# Editing a minibinder against the fungal protein mmf2

A tyrosine with two lysines close by, in a loop near a proline-rich stretch of chain, is the landmark of this site on mitochondrial protein mmf2 from Agaricomycotina. All structures and binding effects described here came from calculation rather than experiment.

Target sequence: MKTILNAPDAVPPLPAFSHATVCNGMVYVSGSIGCDKSYKIVGDIKEQTRASVENLRKVLQAAGSDLEHIVKANVYLTNMNDFPLMSEAYLEYFPGKPPARTCIGVAALPLGASVEIECIAEKP

Starting binder: SEEMEREQREFREQPGVSEEEIEEILRLLRDEGEEFETEGFKWLRATYRSRSGKRLAVQVVKDKETGEFVLLAMDEANPANVARARVKFEER

The predicted pose of the binder on its target:
């Protein structure tokens, strides 16, 4: 059965979505852009990447999961030239073996963000 | 403040609403907004139809660090078209 979840400590969701759907032992997490809780874009690509991953962590933890349980991440960049610096910041959160990942370029992201990351994780 | 006024001016230009419409949105949120709450967060959501005919998903939430309220609007027909602004808002 499907359960809708919103994490209290994460960036508040926009009206069109919830933070996560939990179904069949899996956590499907909405994309997080690189902003603070007031939706302000937080600096350069590395800072935005860290903010995005931290928000994903908060949502996963609210669902009883964590970054180590991610099975797939999707990264969206408005400028593929950011790929190396984005990857450096991203990998700070995966000191072991990182999960499967796709990274693609997109025309635009909400609020003028440079990066957005979504993920799917298992619920341990 | 100057930052608040700048943000509200930018908000009026995109998604394209007037000062009067911002006030209408805030009244709609206060009076009819759907409360959404999870552990420690509460915010109000609604759908606003602008005078130009756009459907805007609107939301207000309190920034716990500053005590200020942040208004968000997303054009449902063009979800990449979102805007934010700090606003004065009376909780119900």
């Amino acid at each position: 059965m499907k359960t809708i979840l919103n994490a209290p400590d994460a960036v508040p969701p926009l009206p069109a979505f919830s933070h996560a759907t939990v179904c069949n032992g899996m956590v499907y997490v909405s994309g997080s852009i690189g902003c603070d809780k007031s939706y302000k874009i937080v600096g350069d690509i590395k800072e935005q990447t860290r903010a995005s991953v931290e928000n994903l962590r908060k949502v996963l933890q609210a669902a009883g999961s964590d970054l180590e349980h991610i099975v797939k991440a999707n990264v969206y960049l408005t400028n593929m030239n950011d790929f190396p610096l984005m990857s450096e910041a991203y990998l700070e959160y995966f000191p072991g073996k990182p999960p499967a990942r796709t990274c693609i370029g997109v025309a635009a992201l909400p609020l003028g963000a440079s990066v957005e990351i979504e993920c799917i994780a298992e619920k341990p | 403040s100057e930052e608040m006024e700048r943000e509200q001016r930018e908000f009026r230009e995109q998604p394209g609403v007037s000062e009067e419409e911002i006030e209408e949105i805030l009244r709609l949120l206060r009076d009819e907004g759907e409360e959404f709450e999870t552990e420690g967060f509460k915010w109000l959501r609604a759908t606003y139809r602008s005078r130009s005919g756009k459907r805007l998903a609107v939301q207000v939430v309190k920034d716990k660090e500053t005590g200020e309220f942040v208004l968000l609007a997303m054009d449902e027909a063009n979800p990449a078209n979102v805007a934010r602004a700090r606003v004065k808002f009376e909780e119900r």

The 92-residue starting binder had no reliably modelled position on the target. Edits always refer to binder residues.

## Round 1: R45K

R45K exchanged one positive side chain for another on strand 2, where no contacts could yet be assigned. Predicted binding stayed about where it was. The variant also lacked a dependable pose, and the edit was not kept.

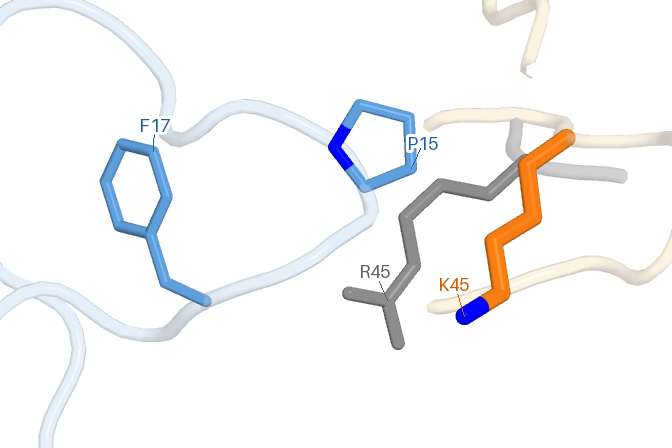
R45K near target P15 and F17, with the old side chain gray, the new one orange and target residues blue. The close-ups each come from a single predicted structure, whose polar contacts are dashed; some don't hold up in repeat predictions, and the text doesn't count them.

## Round 2: L72E

L72E put a charge in place of a strand 4 leucine with no known partner. The complex was predicted to form less readily, so leucine stayed. Neither design docked convincingly, leaving no contacts to explain the difference.

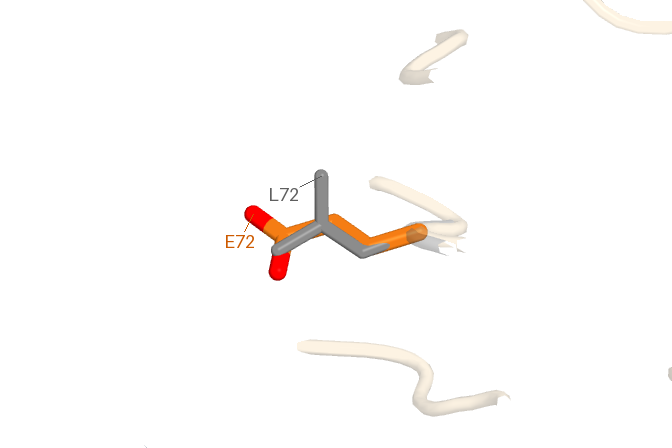
L72E, with the old binder laid onto the new pose and no target residue close enough to draw.

## Round 3: W43Y/L72I/R84W

These edits changed strands 2, 4 and 5 of the still unplaced binder. Against the starting design, the variant lost on predicted affinity and was dropped. Its placement remained uncertain, and no single edit could be blamed.

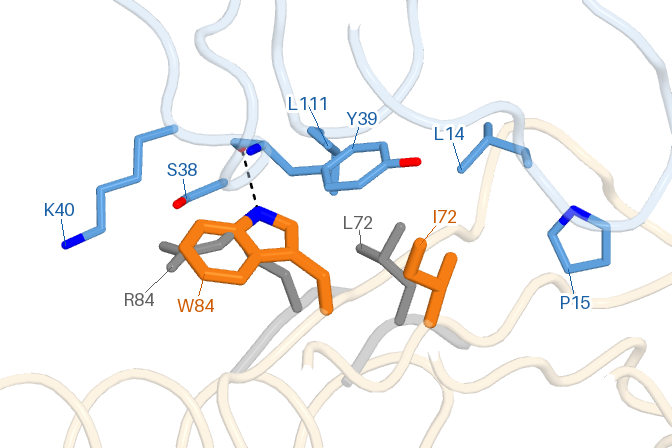
R84W and L72I near target L14, P15, S38, Y39, K40 and L111.

## Round 4: E35V/V70I

E35V removed a charge from strand 1, and V70I lengthened a hydrophobic side chain on strand 4; neither original residue had assignable contacts. Modelled binding improved, and this became the best design so far.

The binder now had a credible pose, with I70 against target S38 and V35 making no lasting target contact. The extra carbon may have filled space at the interface, or valine may have steadied its strand, but the edits were not tested separately.

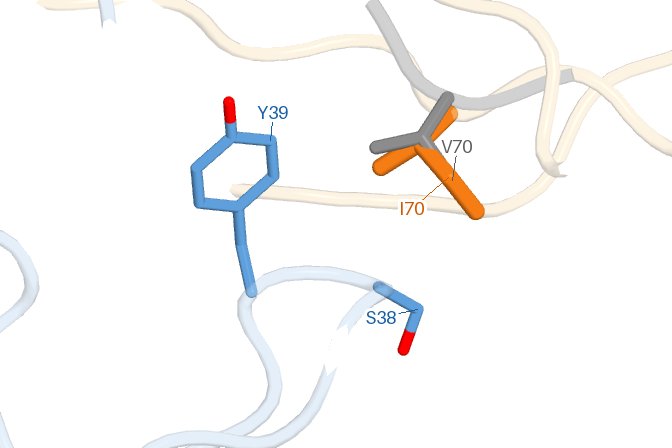
V70I beside target S38 and Y39.

## Round 5: W43Y/V82E/R84M

Binder W43 lay against target P13, L14 and P15, and binder V82 against target L111. Binder R84 hydrogen-bonded to the backbone of target S38 and ran along S38, Y39 and K40. With all three replaced, predicted binding was reduced and the edits were discarded.

The pose became uncertain. A smaller ring, a charge beside leucine and a missing hydrogen-bond donor were all plausible causes.

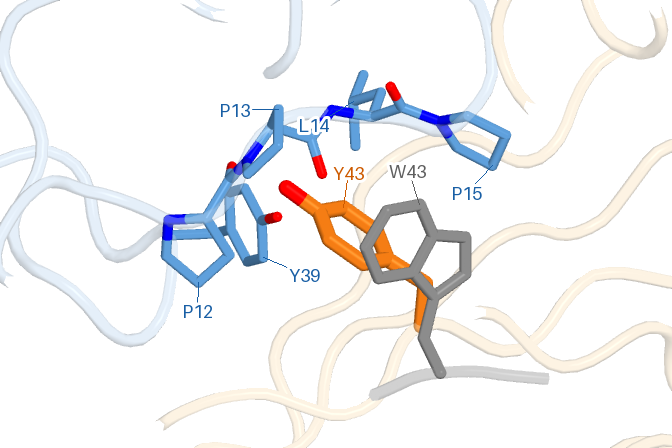
W43Y near target P12 through P15 and Y39, with the variant laid onto the earlier pose.

## Round 6: I70S/R84E

Both I70 and R84 of the binder touched target S38. With serine and glutamate in their places, computed binding went down, and the pair was not kept.

No clear pose survived. Serine offers little packing surface, and glutamate cannot donate arginine's hydrogen bond, so either could have loosened the hold on this loop.

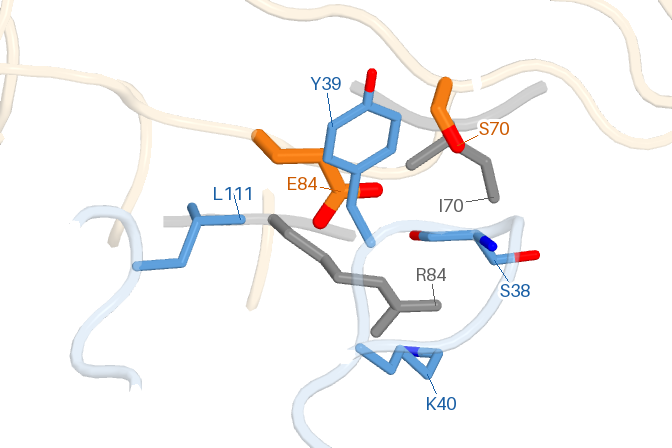
R84E and I70S near target S38, Y39, K40 and L111.

## Round 7: E39D/F41K/D63S

Binder E39 grazed target N6, and binder D63 grazed target S38, whereas binder F41 nestled among target A7, P8, P12, P13 and H19. The edited complex was expected to form less readily, and the edits were set aside.

The model could no longer place the binder with confidence. Putting lysine into a largely nonpolar patch was the obvious suspect, though the other edits could have contributed.

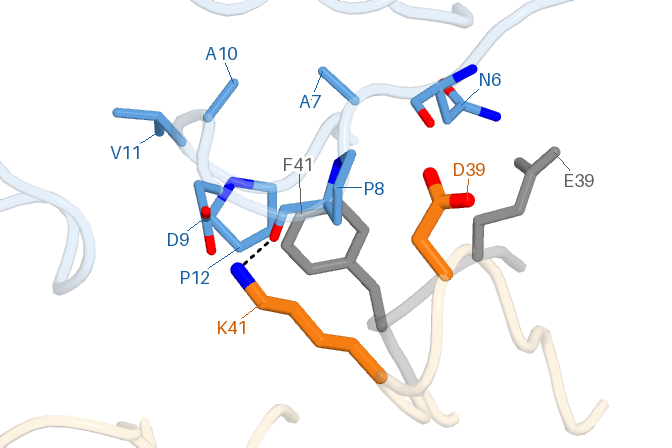
F41K and E39D beside target residues N6 through P12.

## Round 8: E65I/R84N

Binder E65, in a loop, formed a salt bridge with target K37, while binder R84 held the neighbouring S38 backbone. The variant trailed the best design so far on predicted affinity and was dropped.

Its pose was unreliable. Isoleucine cannot pair with lysine's charge, and asparagine probably lacked arginine's reach.

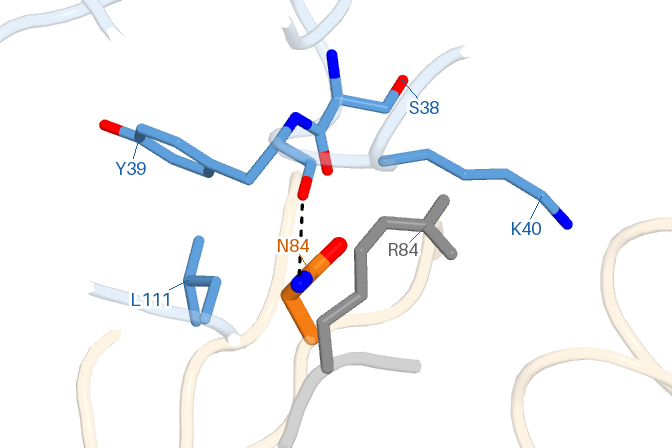
R84N near target S38, Y39, K40 and L111.

## Round 9: F41Y/E65F

F41Y added a hydroxyl to the ring lying among the target's prolines, and E65F replaced the acid paired with target K37. Predicted binding suffered, and neither edit was retained.

The pose was again in doubt. The lost salt bridge, shared with round 8, may have been enough, so this did not show that tyrosine itself was unsuitable.

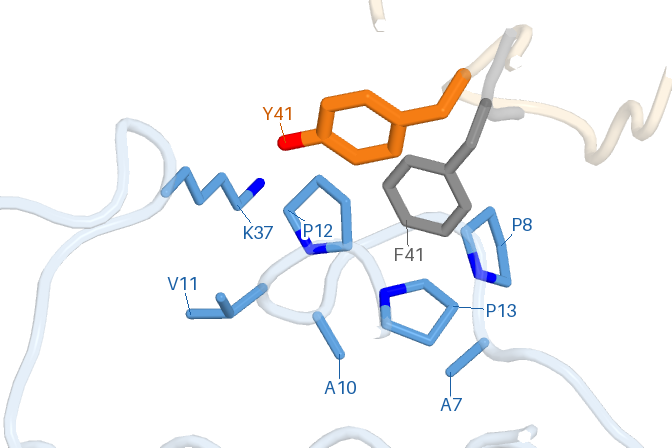
F41Y among target A7, P8, A10 through P13, and K37.

## Round 10: F41M/L72F/A80M

Besides F41 in its proline-rich patch, this round changed binder L72, which rested on target Y39, and loop residue A80, which brushed target A108. With these edits, modelled binding was reduced, and they went no further.

No firm pose emerged. Losing a flat ring at one position or crowding the other two could each account for that.

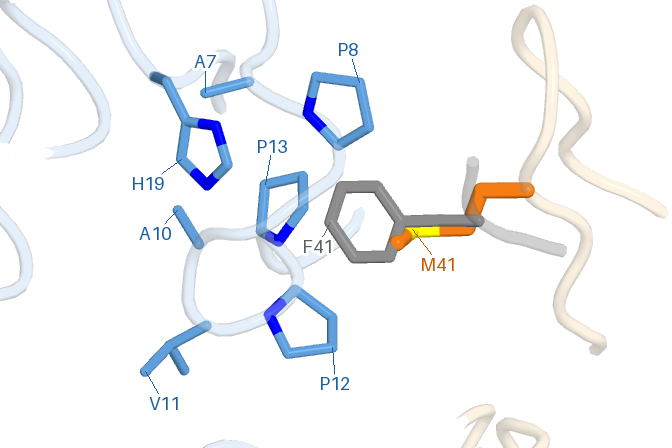
F41M near target A7, P8, P12, P13 and H19, with the variant laid onto the earlier pose.

## Round 11: T38Y

Binder T38, in the loop before strand 2, touched and hydrogen-bonded to target N6. With tyrosine there, predicted binding fell, so threonine stayed.

This edit alone unsettled the pose. Tyrosine also carries a hydroxyl, but much farther out, and its ring was probably too bulky for such a close contact.

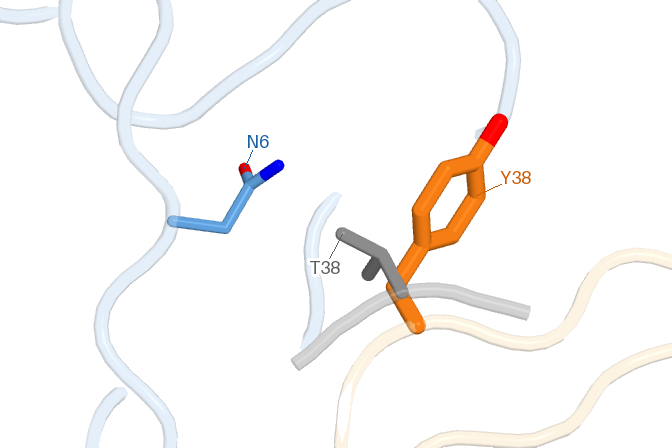
T38Y beside target N6, with the variant laid onto the earlier pose.

## Round 12: E39H

E39H changed the next binder loop residue, which only skimmed target N6. The complex was predicted to form less readily, and glutamate was retained.

The pose became unreliable, which so light a contact did not explain.

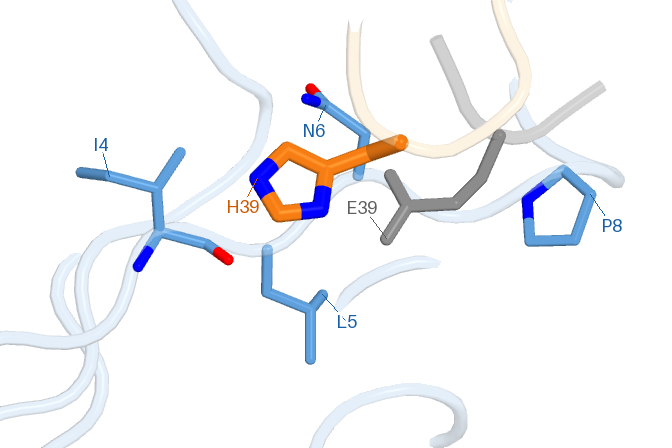
E39H near target I4, L5, N6 and P8.

## Round 13: G40D

Binder G40, in the same loop, had no persistent target contact. The G40D variant won on predicted affinity by a wide margin and became the best design so far.

The pose shifted. Binder D40 made a backbone-to-backbone hydrogen bond with target P8 and leaned on target D9. Binder T38 traded its hydrogen bond to target N6 for one to the P8 backbone, and also packed against that proline. Binder F41 left target P8 and P13 and gained A10.

Charge attraction was an unlikely reason, since target D9 is also acidic. More plausibly, replacing flexible glycine favored a loop shape that matched the target's backbone.

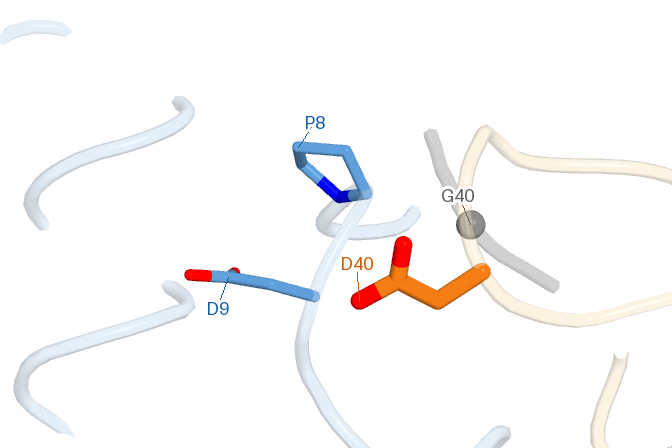
G40D beside target P8 and D9, with the old binder laid onto the new pose.

## Round 14: A83L/R84Y

On strand 5, binder A83 lightly touched target L111. Binder R84 now reached L111 too, alongside its contacts with target S38, Y39 and K40. With A83L/R84Y, computed binding suffered, and the pair was discarded.

Here the pose held, so the losses were visible. L83 found no steady partner, and Y84 kept target K40 and L111 but lost Y39 and S38, including the hydrogen bond. Binder A80 and V82 also came away from target A108 and P110, respectively. Tyrosine apparently could not reproduce arginine's reach, although A83L may have shared the responsibility.

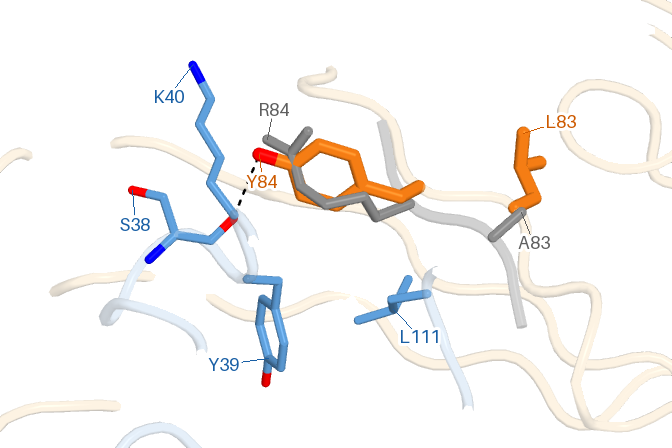
R84Y and A83L near target S38, Y39, K40 and L111.

## Round 15: T38Y/R84Q

Binder T38 sat against target N6 and P8, bonding to the P8 backbone, while binder R84 bonded to the target S38 backbone. With both replaced, predicted binding was greatly reduced, and the edits were dropped.

The binder lost its defined pose, probably because anchors on two target loops were disturbed together. T38Y had already been unfavorable alone, so glutamine's share was unclear.

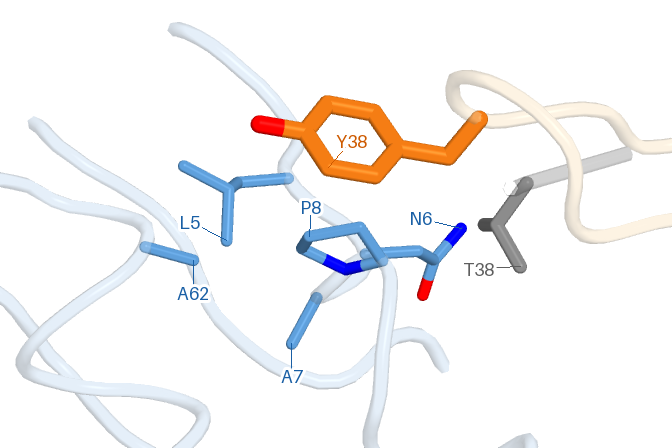
T38Y near target L5 through P8 and A62, with the variant laid onto the earlier pose.

## Round 16: P15M/K88P/R92K

Binder P15 lay in helix 1, and K88 and R92 in the tail; none touched the target consistently. With the three edits, predicted binding went up, and they were kept.

The new residues made no steady target contacts either. Elsewhere, binder M74 left target P15, and binder R86 no longer sat close to the like-charged target K40. Relief of that repulsion may have helped, but the contacts did not identify which edit mattered.

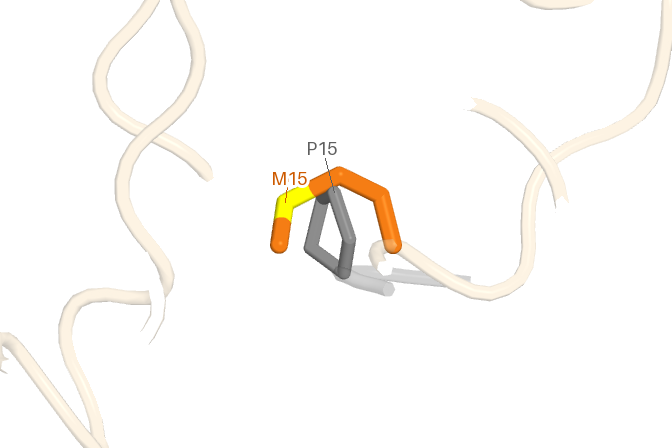
P15M, with no target residue close enough to draw.

## What this target wants from a binder

The best design overall carried P15M/E35V/G40D/V70I/K88P/R92K. It had a confidently modelled interface and was predicted to bind far better than the start.

Final binder: SEEMEREQREFREQMGVSEEEIEEILRLLRDEGEVFETEDFKWLRATYRSRSGKRLAVQVVKDKETGEFILLAMDEANPANVARARVPFEEK

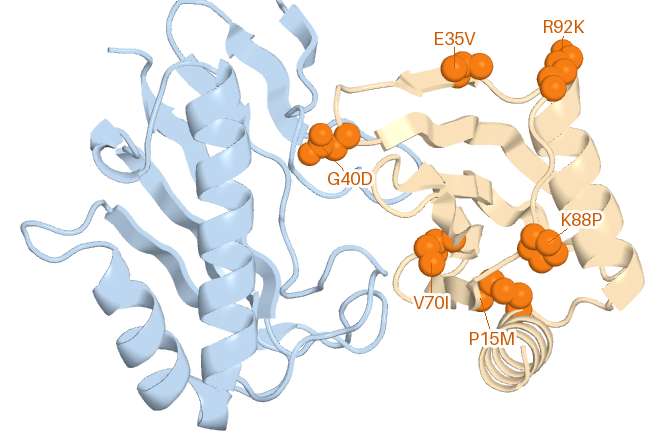
The final complex, with the target pale blue, the binder pale orange and side chains that differ from the start shown as orange spheres.

The predictions favored a binder that grips several target loops at once. Against target N6 through D9, they favored a compact threonine at binder position 38 and aspartate at 40, both hydrogen-bonding to the P8 backbone. Along the following proline-rich stretch, aromatic binder F41 and W43 covered target P12, while binder R45 and Q59 supplied hydrogen bonds to the backbone.

Around target Y39, the favored side chains were aliphatic: binder V61, I70 and L72. Binder R84 offered a long hydrogen-bond donor to the target S38 backbone. Acids matched the target's lysines, with binder D63 and E65 pairing with K37 and binder E3 with K40. Small nonpolar binder A80 met target A108, and binder V82 met P110 and L111.

The predictions argued against tyrosine at binder position 38, histidine at 39 and, before any pose was established, glutamate at 72. Every variant replacing binder F41, W43, E65 or R84 also fared worse, but always with other edits present, so the case for keeping each is suggestive rather than settled.